# Substitutions in a minibinder against FlgB

The target was the flagellar basal body rod protein FlgB from Rhodanobacteraceae.

Target sequence: MDITTEAVRVGLGMAQAQAWAASANIAGVDVPGAKVYRTDFSEALNALDAASRDVAGAGKALSGMSYERITDGIEKDPSRSADQVRLDDQVAQLNIANTTYRTLINGLSRHYALMQLAIKGE

Starting binder sequence: SAKEAAIEELKSEVKNQLNNLLKDVDDLSDDEKKLIEDIIKKVEDGEISEEDAKKLMEMLAKKAEEDPDNGMEYMTAIVMVFFLLIQLI

Computed backbone of the complex, before any changes:
């Protein structure tokens, strides 16, 4: 699998995890005792950073970042309860995640178009 | 050529994402904004280098660690610049 597709896969995983966490928080806003989720993408971001520093070795850094590892960053936020959830903040986070997902898909499409042109020798 | 047109579309999308970063993220220092603005200009002028792309990606990765609330924006920009970096190599 080419390195650009791996980078997009990791980014898409992050966007999906963020959308899930925001959706869960929105759904729980009026539920007593509901968990409040946050995301921690440190491992995924470190993999992308490593890829940027060494493109030749980026495949190893990115392939090890499975969706399961990306979603392990979703955790209950112990500093907040459900009644501290700001709905407008969570809606904004959901919108950002959805926009991110679309942007990455579009970028991947452009990448494949360029690969196709390179195969044709143009 | 068709390849040149496709590269120009990629450059336009990268520029759009970097401008969105400048507009949407409040936690950027003057030096960080300056680097982003310099890169946007180099993309527009066709003078963007492999070193420029790597420098920007490094800064964005560090910002993502420092300011996780804007992590999605930083990540999107990193991946979009990475698309461009692959074309420079």
């Amino acid at each position: 699998m080419d390195i650009t597709t791996e980078a997009v896969r990791v980014g898409l995983g992050m966007a999906q995890a963020q959308a899930w966490a925001a959706s869960a928080n929105i759904a729980g806003v009026d539920v007593p005792g509901a968990k409040v989720y946050r995301t921690d993408f440190s491992e995924a971001l470190n993999a992308l950073d490593a890829a940027s520093r060494d493109v030749a070795g980026a495949g190893k850094a990115l392939s090890g970042m499975s969706y399961e590892r990306i979603t392990d960053g979703i955790e209950k936020d112990p500093s907040r309860s459900a009644d501290q959830v700001r709905l407008d903040d969570q809606v904004a986070q959901l919108n950002i995640a959805n926009t991110t997902y679309r942007t990455l898909i579009n970028g991947l499409s452009r990448h494949y178009a360029l690969m196709q042109l390179a195969i044709k020798g143009e | 050529s068709a390849k040149e047109a496709a590269i120009e579309e990629l450059k336009s999308e990268v520029k759009n994402q970097l401008n969105n970063l400048l507009k949407d993220v409040d936690d950027l220092s003057d030096d960080e904004k300056k680097l982003i603005e310099d890169i946007i200009k180099k993309v527009e002028d066709g003078e963007i280098s492999e070193e420029d792309a790597k420098k920007l990606m490094e800064m964005l990765a560090k910002k993502a660690e420092e300011d996780p609330d804007n992590g999605m924006e930083y990540m999107t920009a990193i991946v979009m610049v990475f698309f461009l970096l692959i074309q420079l190599i």

All structures and binding outcomes here were computed, and none rests on an experimental measurement.

## L to R at position 10, F to Y at position 82

In the starting binder, the first baseline, L10 of helix 1 grazed target R110 and L114, while F82 of helix 4 lay against target I3 and T4. Replacing both was predicted to be severely damaging. No reliable pose emerged, perhaps because a charge or hydroxyl had entered a nonpolar setting.

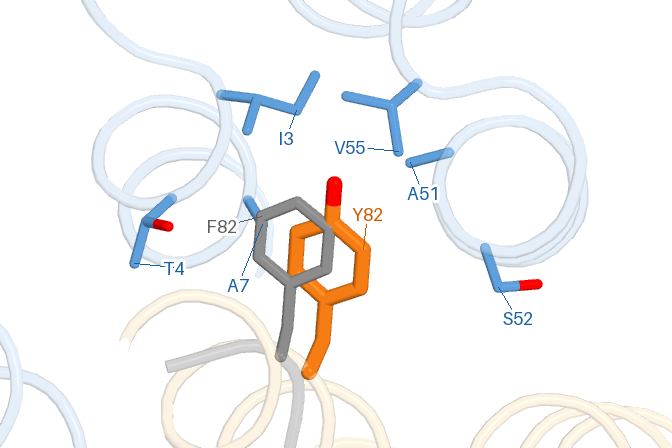
F to Y at position 82 near target I3, T4 and S52, with the old side chain gray, the new one orange and target residues blue. Each close-up shows one of several predicted models, with close polar atoms joined by dashes; some don't hold up in repeat predictions, and the text doesn't count them.

## M to I at position 57

Binder M57, in helix 3, rested on target S52. The mutant was predicted to bind more tightly and became the baseline. Isoleucine kept that contact, and binder F82 now reached S52 too, although binder M80 left target G107. The shorter, less flexible side chain may have let the neighboring helices settle more snugly.

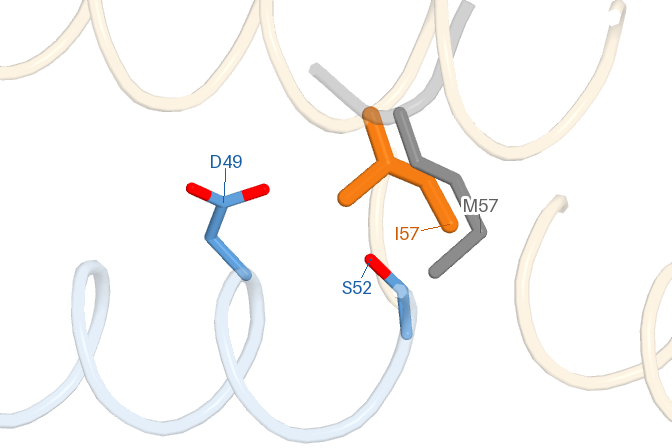
M to I at position 57 beside target D49 and S52.

## I to P at position 78, I to Y at position 86

Within binder helix 4, I78 leaned on target L48, and I86 brushed target I3 and T4. Predicted binding was far weaker after these substitutions, with no dependable pose. Proline lacks a backbone hydrogen-bond donor and could have disrupted the helix, though tyrosine's bulk may also have contributed.

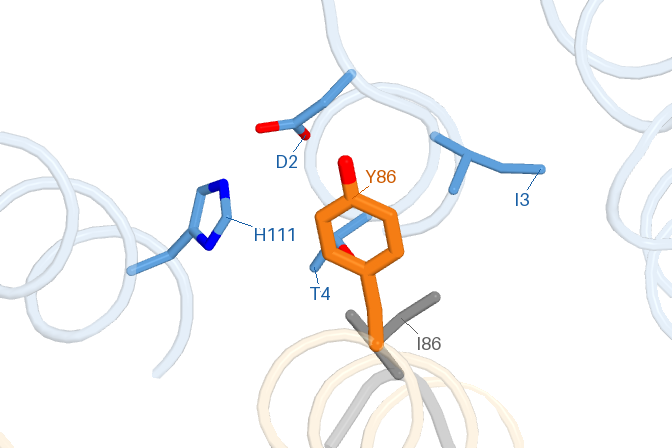
I to Y at position 86 near target I3, T4 and H111.

## A to I at position 64, L to N at position 85

Binder A64, in helix 3, touched target L45, and L85, in helix 4, touched target S52. The pair of substitutions was predicted to destabilize the complex greatly, leaving its arrangement uncertain. Isoleucine may have crowded a close approach, or asparagine may have removed useful nonpolar surface.

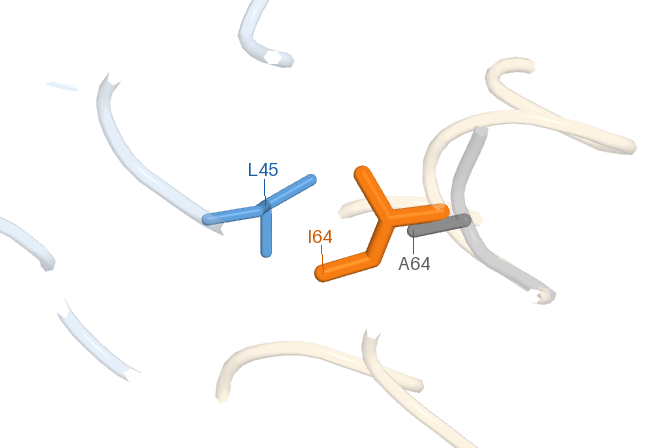
A to I at position 64 beside target L45, with the mutant overlaid on the baseline pose.

## I to H at position 57, F to L at position 82

The binder's I57 met target S52, and its F82 spanned target I3, A7, A51 and S52. This mutant was predicted to bind much more weakly and could not be placed reliably. Leucine may have underfilled the ring's space between two target helices, but the more polar histidine could share the blame.

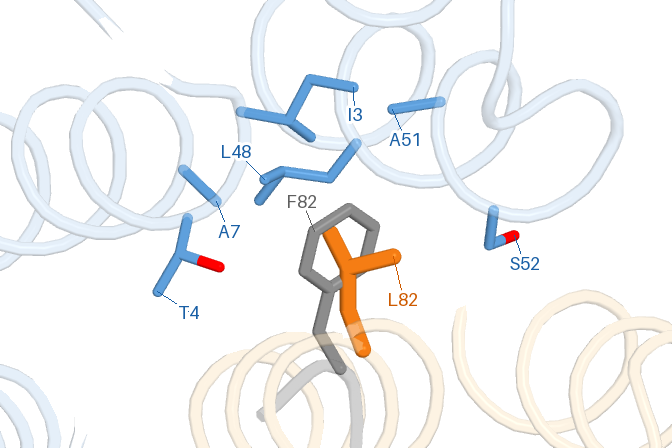
F to L at position 82 among target I3, A7, A51 and S52.

## A to L at position 61, F to V at position 82

Binder A61, in helix 3, sat against target D49, while F82 occupied the site around target I3, A7, A51 and S52. The predictions found these substitutions highly damaging and offered no trustworthy pose. Valine probably could not match the ring's reach, and leucine may have been too large beside D49.

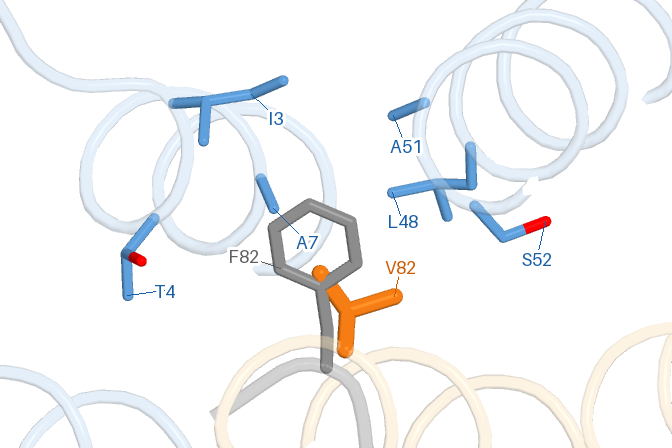
F to V at position 82 among target I3, A7, A51 and S52.

## A to D at position 6, M to Q at position 75

In binder helix 1, A6 contacted target L114. In helix 4, M75 nestled among target G11, M14, L45 and L104. Predicted binding was weaker for the mutant. D6 still touched L114, while Q75 kept M14 and L45, hydrogen-bonded to the G11 backbone and lost L104. Binder A64 and Q87 also lost their contacts. The new bond apparently did not repay the cost of placing polar groups against hydrophobic surfaces.

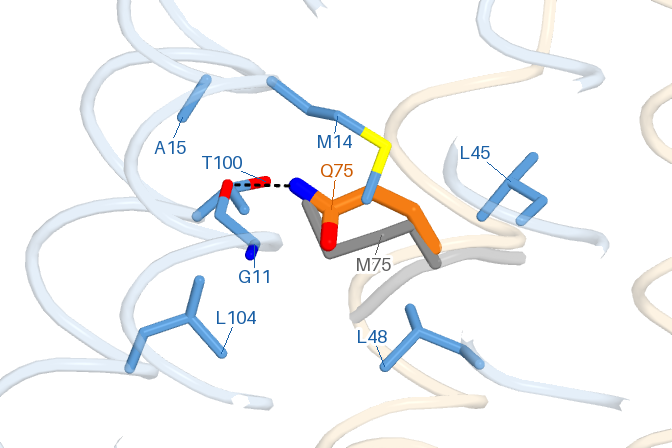
M to Q at position 75 near target G11, M14, L45 and L104.

## Q to M at position 87, I to A at position 89

Binder Q87, late in helix 4, lay on target L114, and I89, in the tail, lay on target V55. Together the substitutions were predicted to destabilize the complex. Neither new residue held a lasting contact. Alanine was probably too short to reach V55, though its effect was not isolated.

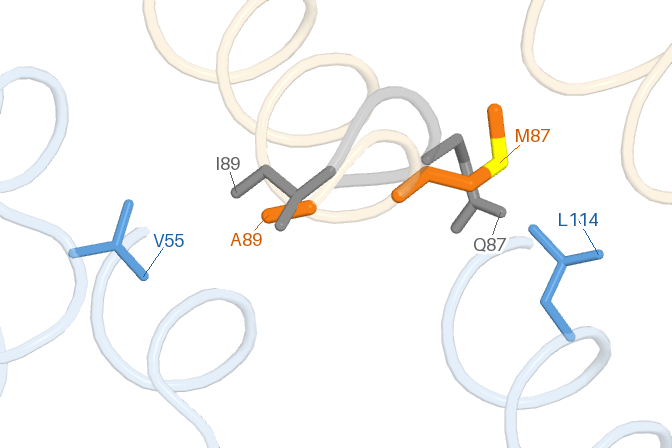
Q to M at position 87 and I to A at position 89, with target L114 and V55.

## Q to H at position 17, M to F at position 80

Target T103 was grazed by binder Q17 of helix 1 and contacted more fully by M80 of helix 4. The substitutions were predicted to be advantageous, and both entered the baseline. H17 remained marginal, whereas F80 covered T103 and G107. Binder T76 lost its hydrogen bond to target T100. Glycine leaves room for a flat ring against a helix, a plausible source of the gain, although histidine may have helped.

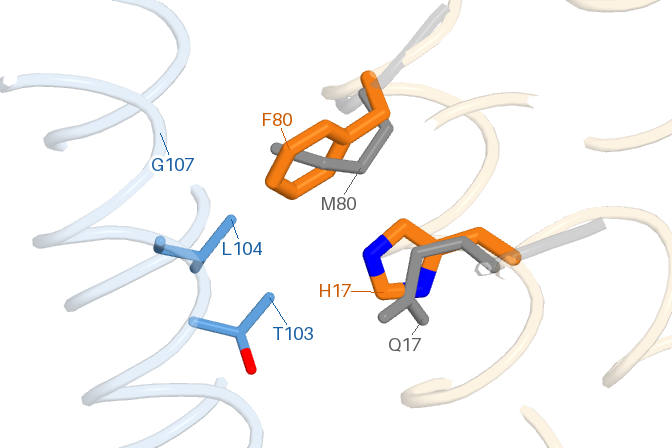
M to F at position 80 and Q to H at position 17, with target T103, L104 and G107.

## E to R at position 9, L to M at position 10

In binder helix 1, E9 formed a salt bridge with target R110, which L10 only skimmed. The mutant was predicted to bind more weakly. It adopted a different pose, with M10 on target L45 and R9 lacking a stable partner. Repulsion between the arginines may have disfavored the earlier arrangement.

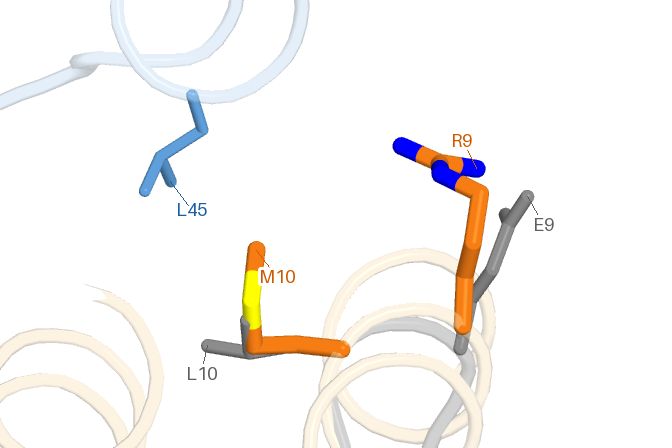
E to R at position 9 and L to M at position 10, with target L45 and the baseline binder overlaid on the mutant pose.

## I to V at position 57, I to K at position 89

Binder I57 contacted target D49 and S52, and I89 contacted target V55. Predicted binding became far weaker. The pose shifted, neither replacement kept a steady contact, and binder M75 and F82 lost target L45 and I3, respectively. Shortening one hydrophobic side chain and putting a charge on the other may have loosened this flank.

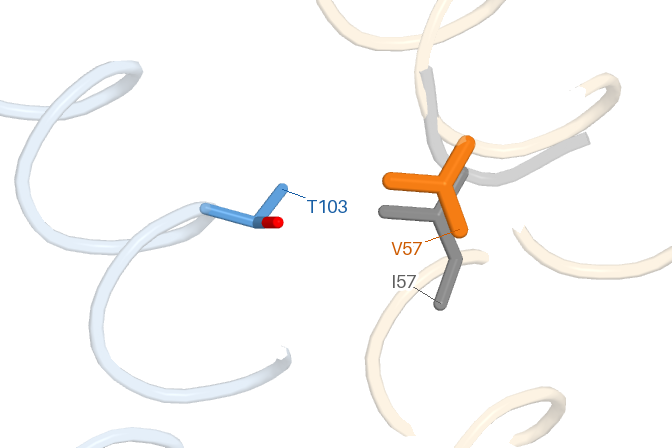
I to V at position 57, with target T103 and the baseline binder overlaid on the mutant pose.

## E to Q at position 13

Binder E13, in helix 1, also made a salt bridge with target R110. Removing its charge was predicted to be tolerated, with no clear gain, so the baseline stood. Q13 had no persistent contact, and the pose differed. The bridge may have helped select an orientation more than it added strength.

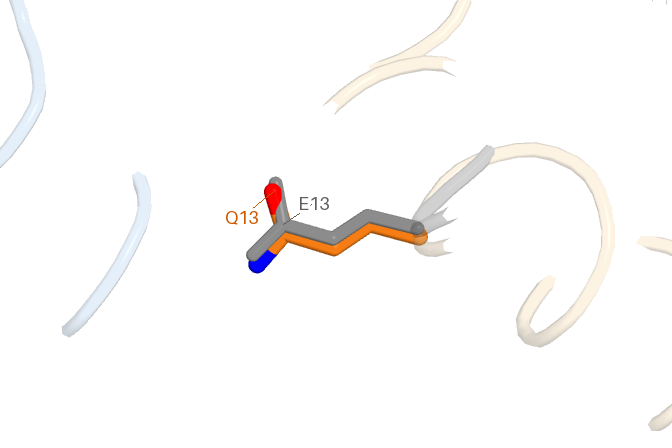
E to Q at position 13, with the baseline binder overlaid on the mutant pose and no target residue near enough to draw.

## E to N at position 13, P to S at position 68

Binder E13 paired with target R110, and P68, in the loop before helix 4, touched target D40. These substitutions were predicted to destabilize the complex. The binder lay differently, with neither new residue steadily engaged. Since glutamine had been tolerated at position 13, the cost may have come from asparagine's lower helix propensity or a more flexible loop.

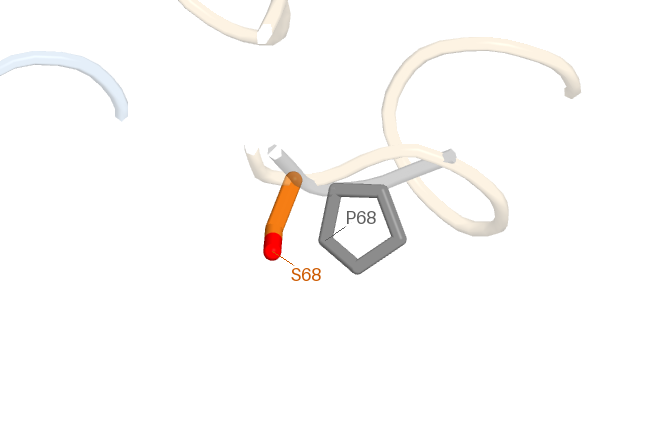
P to S at position 68, with the baseline binder overlaid on the mutant pose and no target residue near enough to draw.

## E to R at position 9, F to K at position 82

The binder's E9 bridged to target R110, while F82 lay among target I3, T4, A7, A51 and S52. Much weaker binding was predicted, and no convincing pose was found. Burying lysine in this mostly nonpolar site was probably costly, on top of any repulsion at position 9.

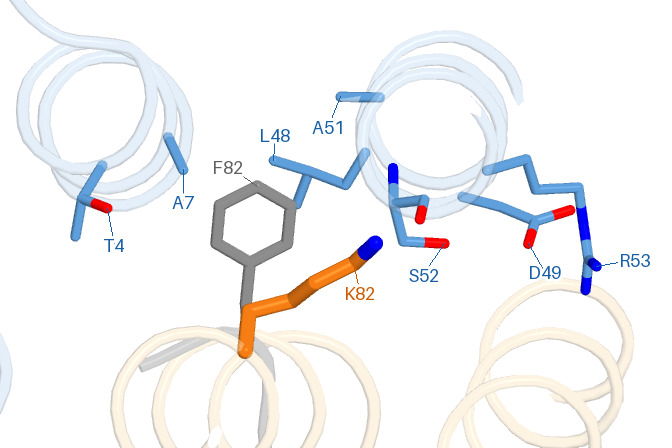
F to K at position 82 near target A7, A51 and S52, with the mutant overlaid on the baseline pose.

## E to L at position 9, A to F at position 61

Binder E9 made its salt bridge to target R110, and A61 sat close to target D49. The combination was predicted to be very damaging, with the pose left unresolved. Leucine could not form the bridge, and phenylalanine may have been too bulky for an alanine's space.

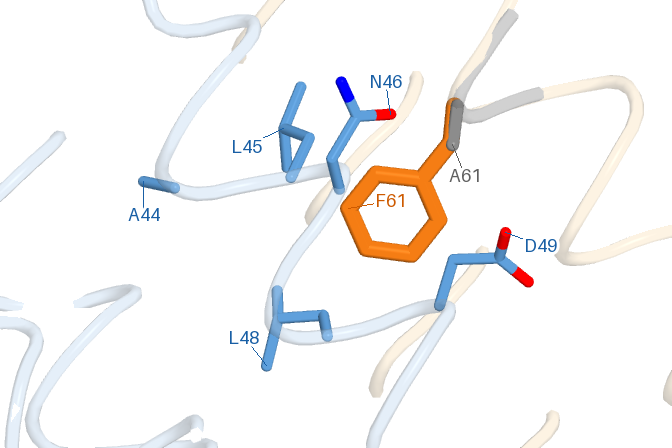
A to F at position 61 near target L45 and D49, with the mutant overlaid on the baseline pose.

## L to Y at position 10, P to N at position 68

Binder L10 lightly touched target R110, and the loop residue P68 rested on target D40. The mutant was predicted to bind far more weakly. Y10 skimmed target G107, R110 and H111, and N68 hydrogen-bonded to the target T39 backbone. Binder T76 regained its bond to target T100, but F83 lost target H111. These contacts did not explain so large a decline.

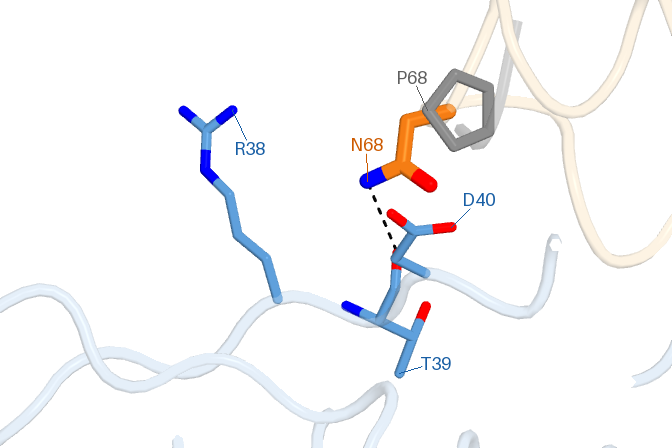
P to N at position 68 beside target R38, T39 and D40.

## A to S at position 6, F to R at position 80

Binder A6 touched target L114, and F80 covered target T103 and G107. Predicted binding was essentially unchanged, and the baseline was retained. In a different pose, S6 had no regular partner and R80 grazed target L48, D49 and S52. The result therefore did not show that arginine suited the ring's original site.

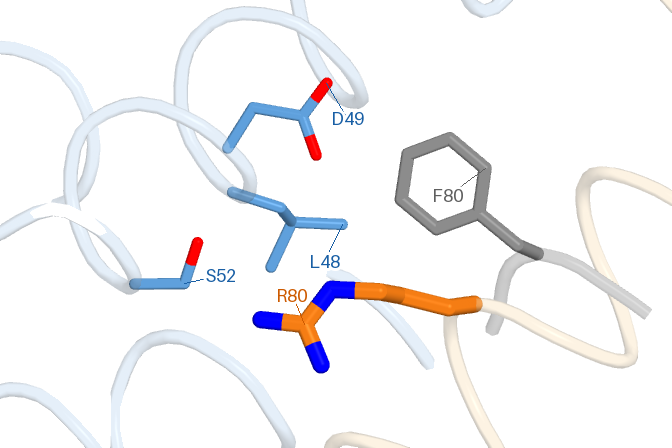
F to R at position 80 near target L48, D49 and S52, with the baseline binder overlaid on the mutant pose.

## E to K at position 58, E to K at position 65

Along binder helix 3, E58 formed a salt bridge with target R53, and E65 hydrogen-bonded to target N46. The two charge reversals were predicted to stabilize the complex, and both joined the baseline.

K58 gave up the bridge and merely brushed target D49. K65 kept a bond to N46 and lay along target S42 and L45. The backbone of binder D69 bonded to target Q93, and M72 gained target A97 and T100, while I57 and A61 left target D49 and M75 left target L45. Lysine's long nonpolar stem, or less negative charge near D49, may have helped, but neither substitution was tried alone.

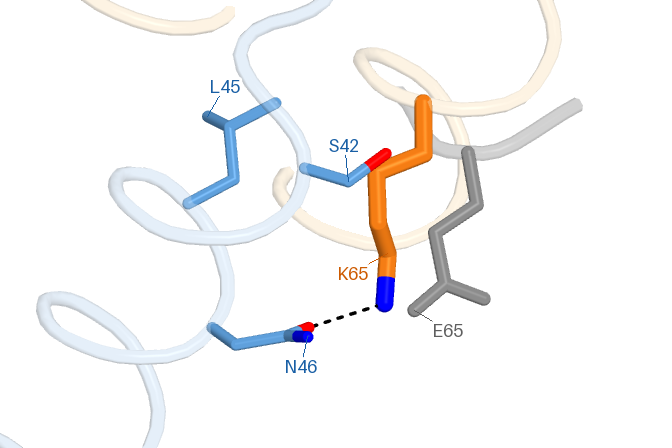
E to K at position 65 beside target S42, L45 and N46.

## H to E at position 17, Q to D at position 87

Binder H17 and Q87 made only glancing contact with target T103 and L114, respectively. Their replacement was predicted to be tolerated without advantage, and was not kept. E17 stayed peripheral, while D87 hydrogen-bonded to target H111 and contacted L114. Binder I86 gained target I3, but I89 lost target V55, so gains and losses may have balanced.

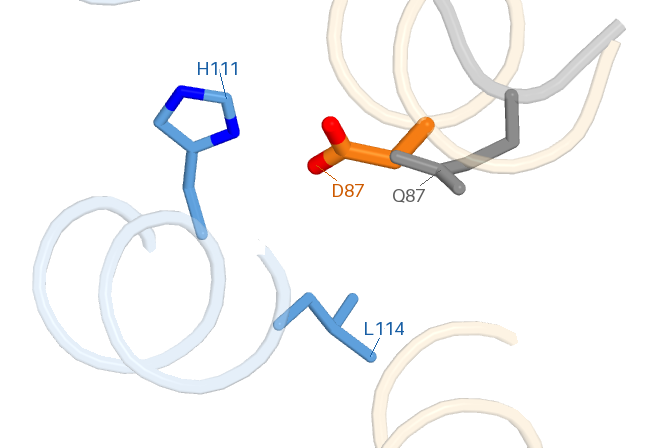
Q to D at position 87 beside target H111 and L114.

## The resulting design and what FlgB favored

The best design carried Q to H at position 17, M to I at position 57, E to K at positions 58 and 65, and M to F at position 80. It was predicted to bind far more tightly than the starting binder, through a confidently modelled interface.

Final binder sequence: SAKEAAIEELKSEVKNHLNNLLKDVDDLSDDEKKLIEDIIKKVEDGEISEEDAKKLIKMLAKKAKEDPDNGMEYMTAIVFVFFLLIQLI

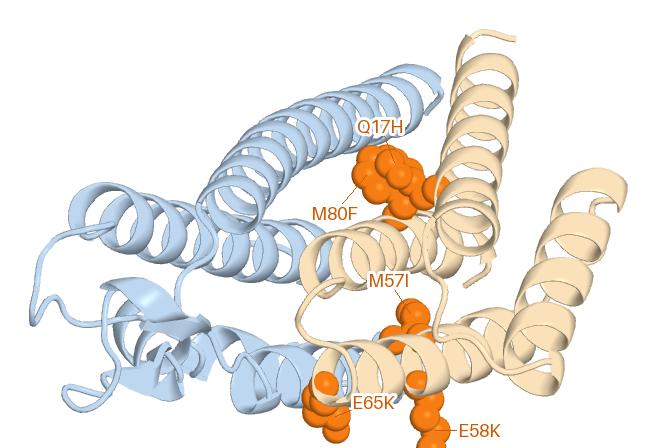
The whole final complex, with the target pale blue, the binder pale orange and side chains differing from the start as orange spheres.

The predictions favored a hydrophobic binder helix 4 laid against the target's helices. Methionines at 72 and 75 covered the region around target M14, I96 and L104, with I78 on target L48 and V79 on target L104. Phenylalanines at 80, 82 and 83 fitted over small target residues such as G107, A51 and T4. Every mutant lacking F82 fared far worse, although each carried a second substitution.

Around this core, the predictions favored isoleucine at 57, the only gain traced to a single substitution, along with the lysine pair at 58 and 65 and nonpolar residues at 85 and 89 facing target S52 and V55. Glutamates at 9 and 13 appeared to help orient the binder by target R110.

Judging from paired substitutions, the changes to avoid were proline within helix 4, polar replacements at 75, 82 or 85, bulk at 61 or 64, and replacement of L10 or P68. A new hydrogen bond was no guarantee of stronger predicted binding, which more often accompanied added nonpolar packing.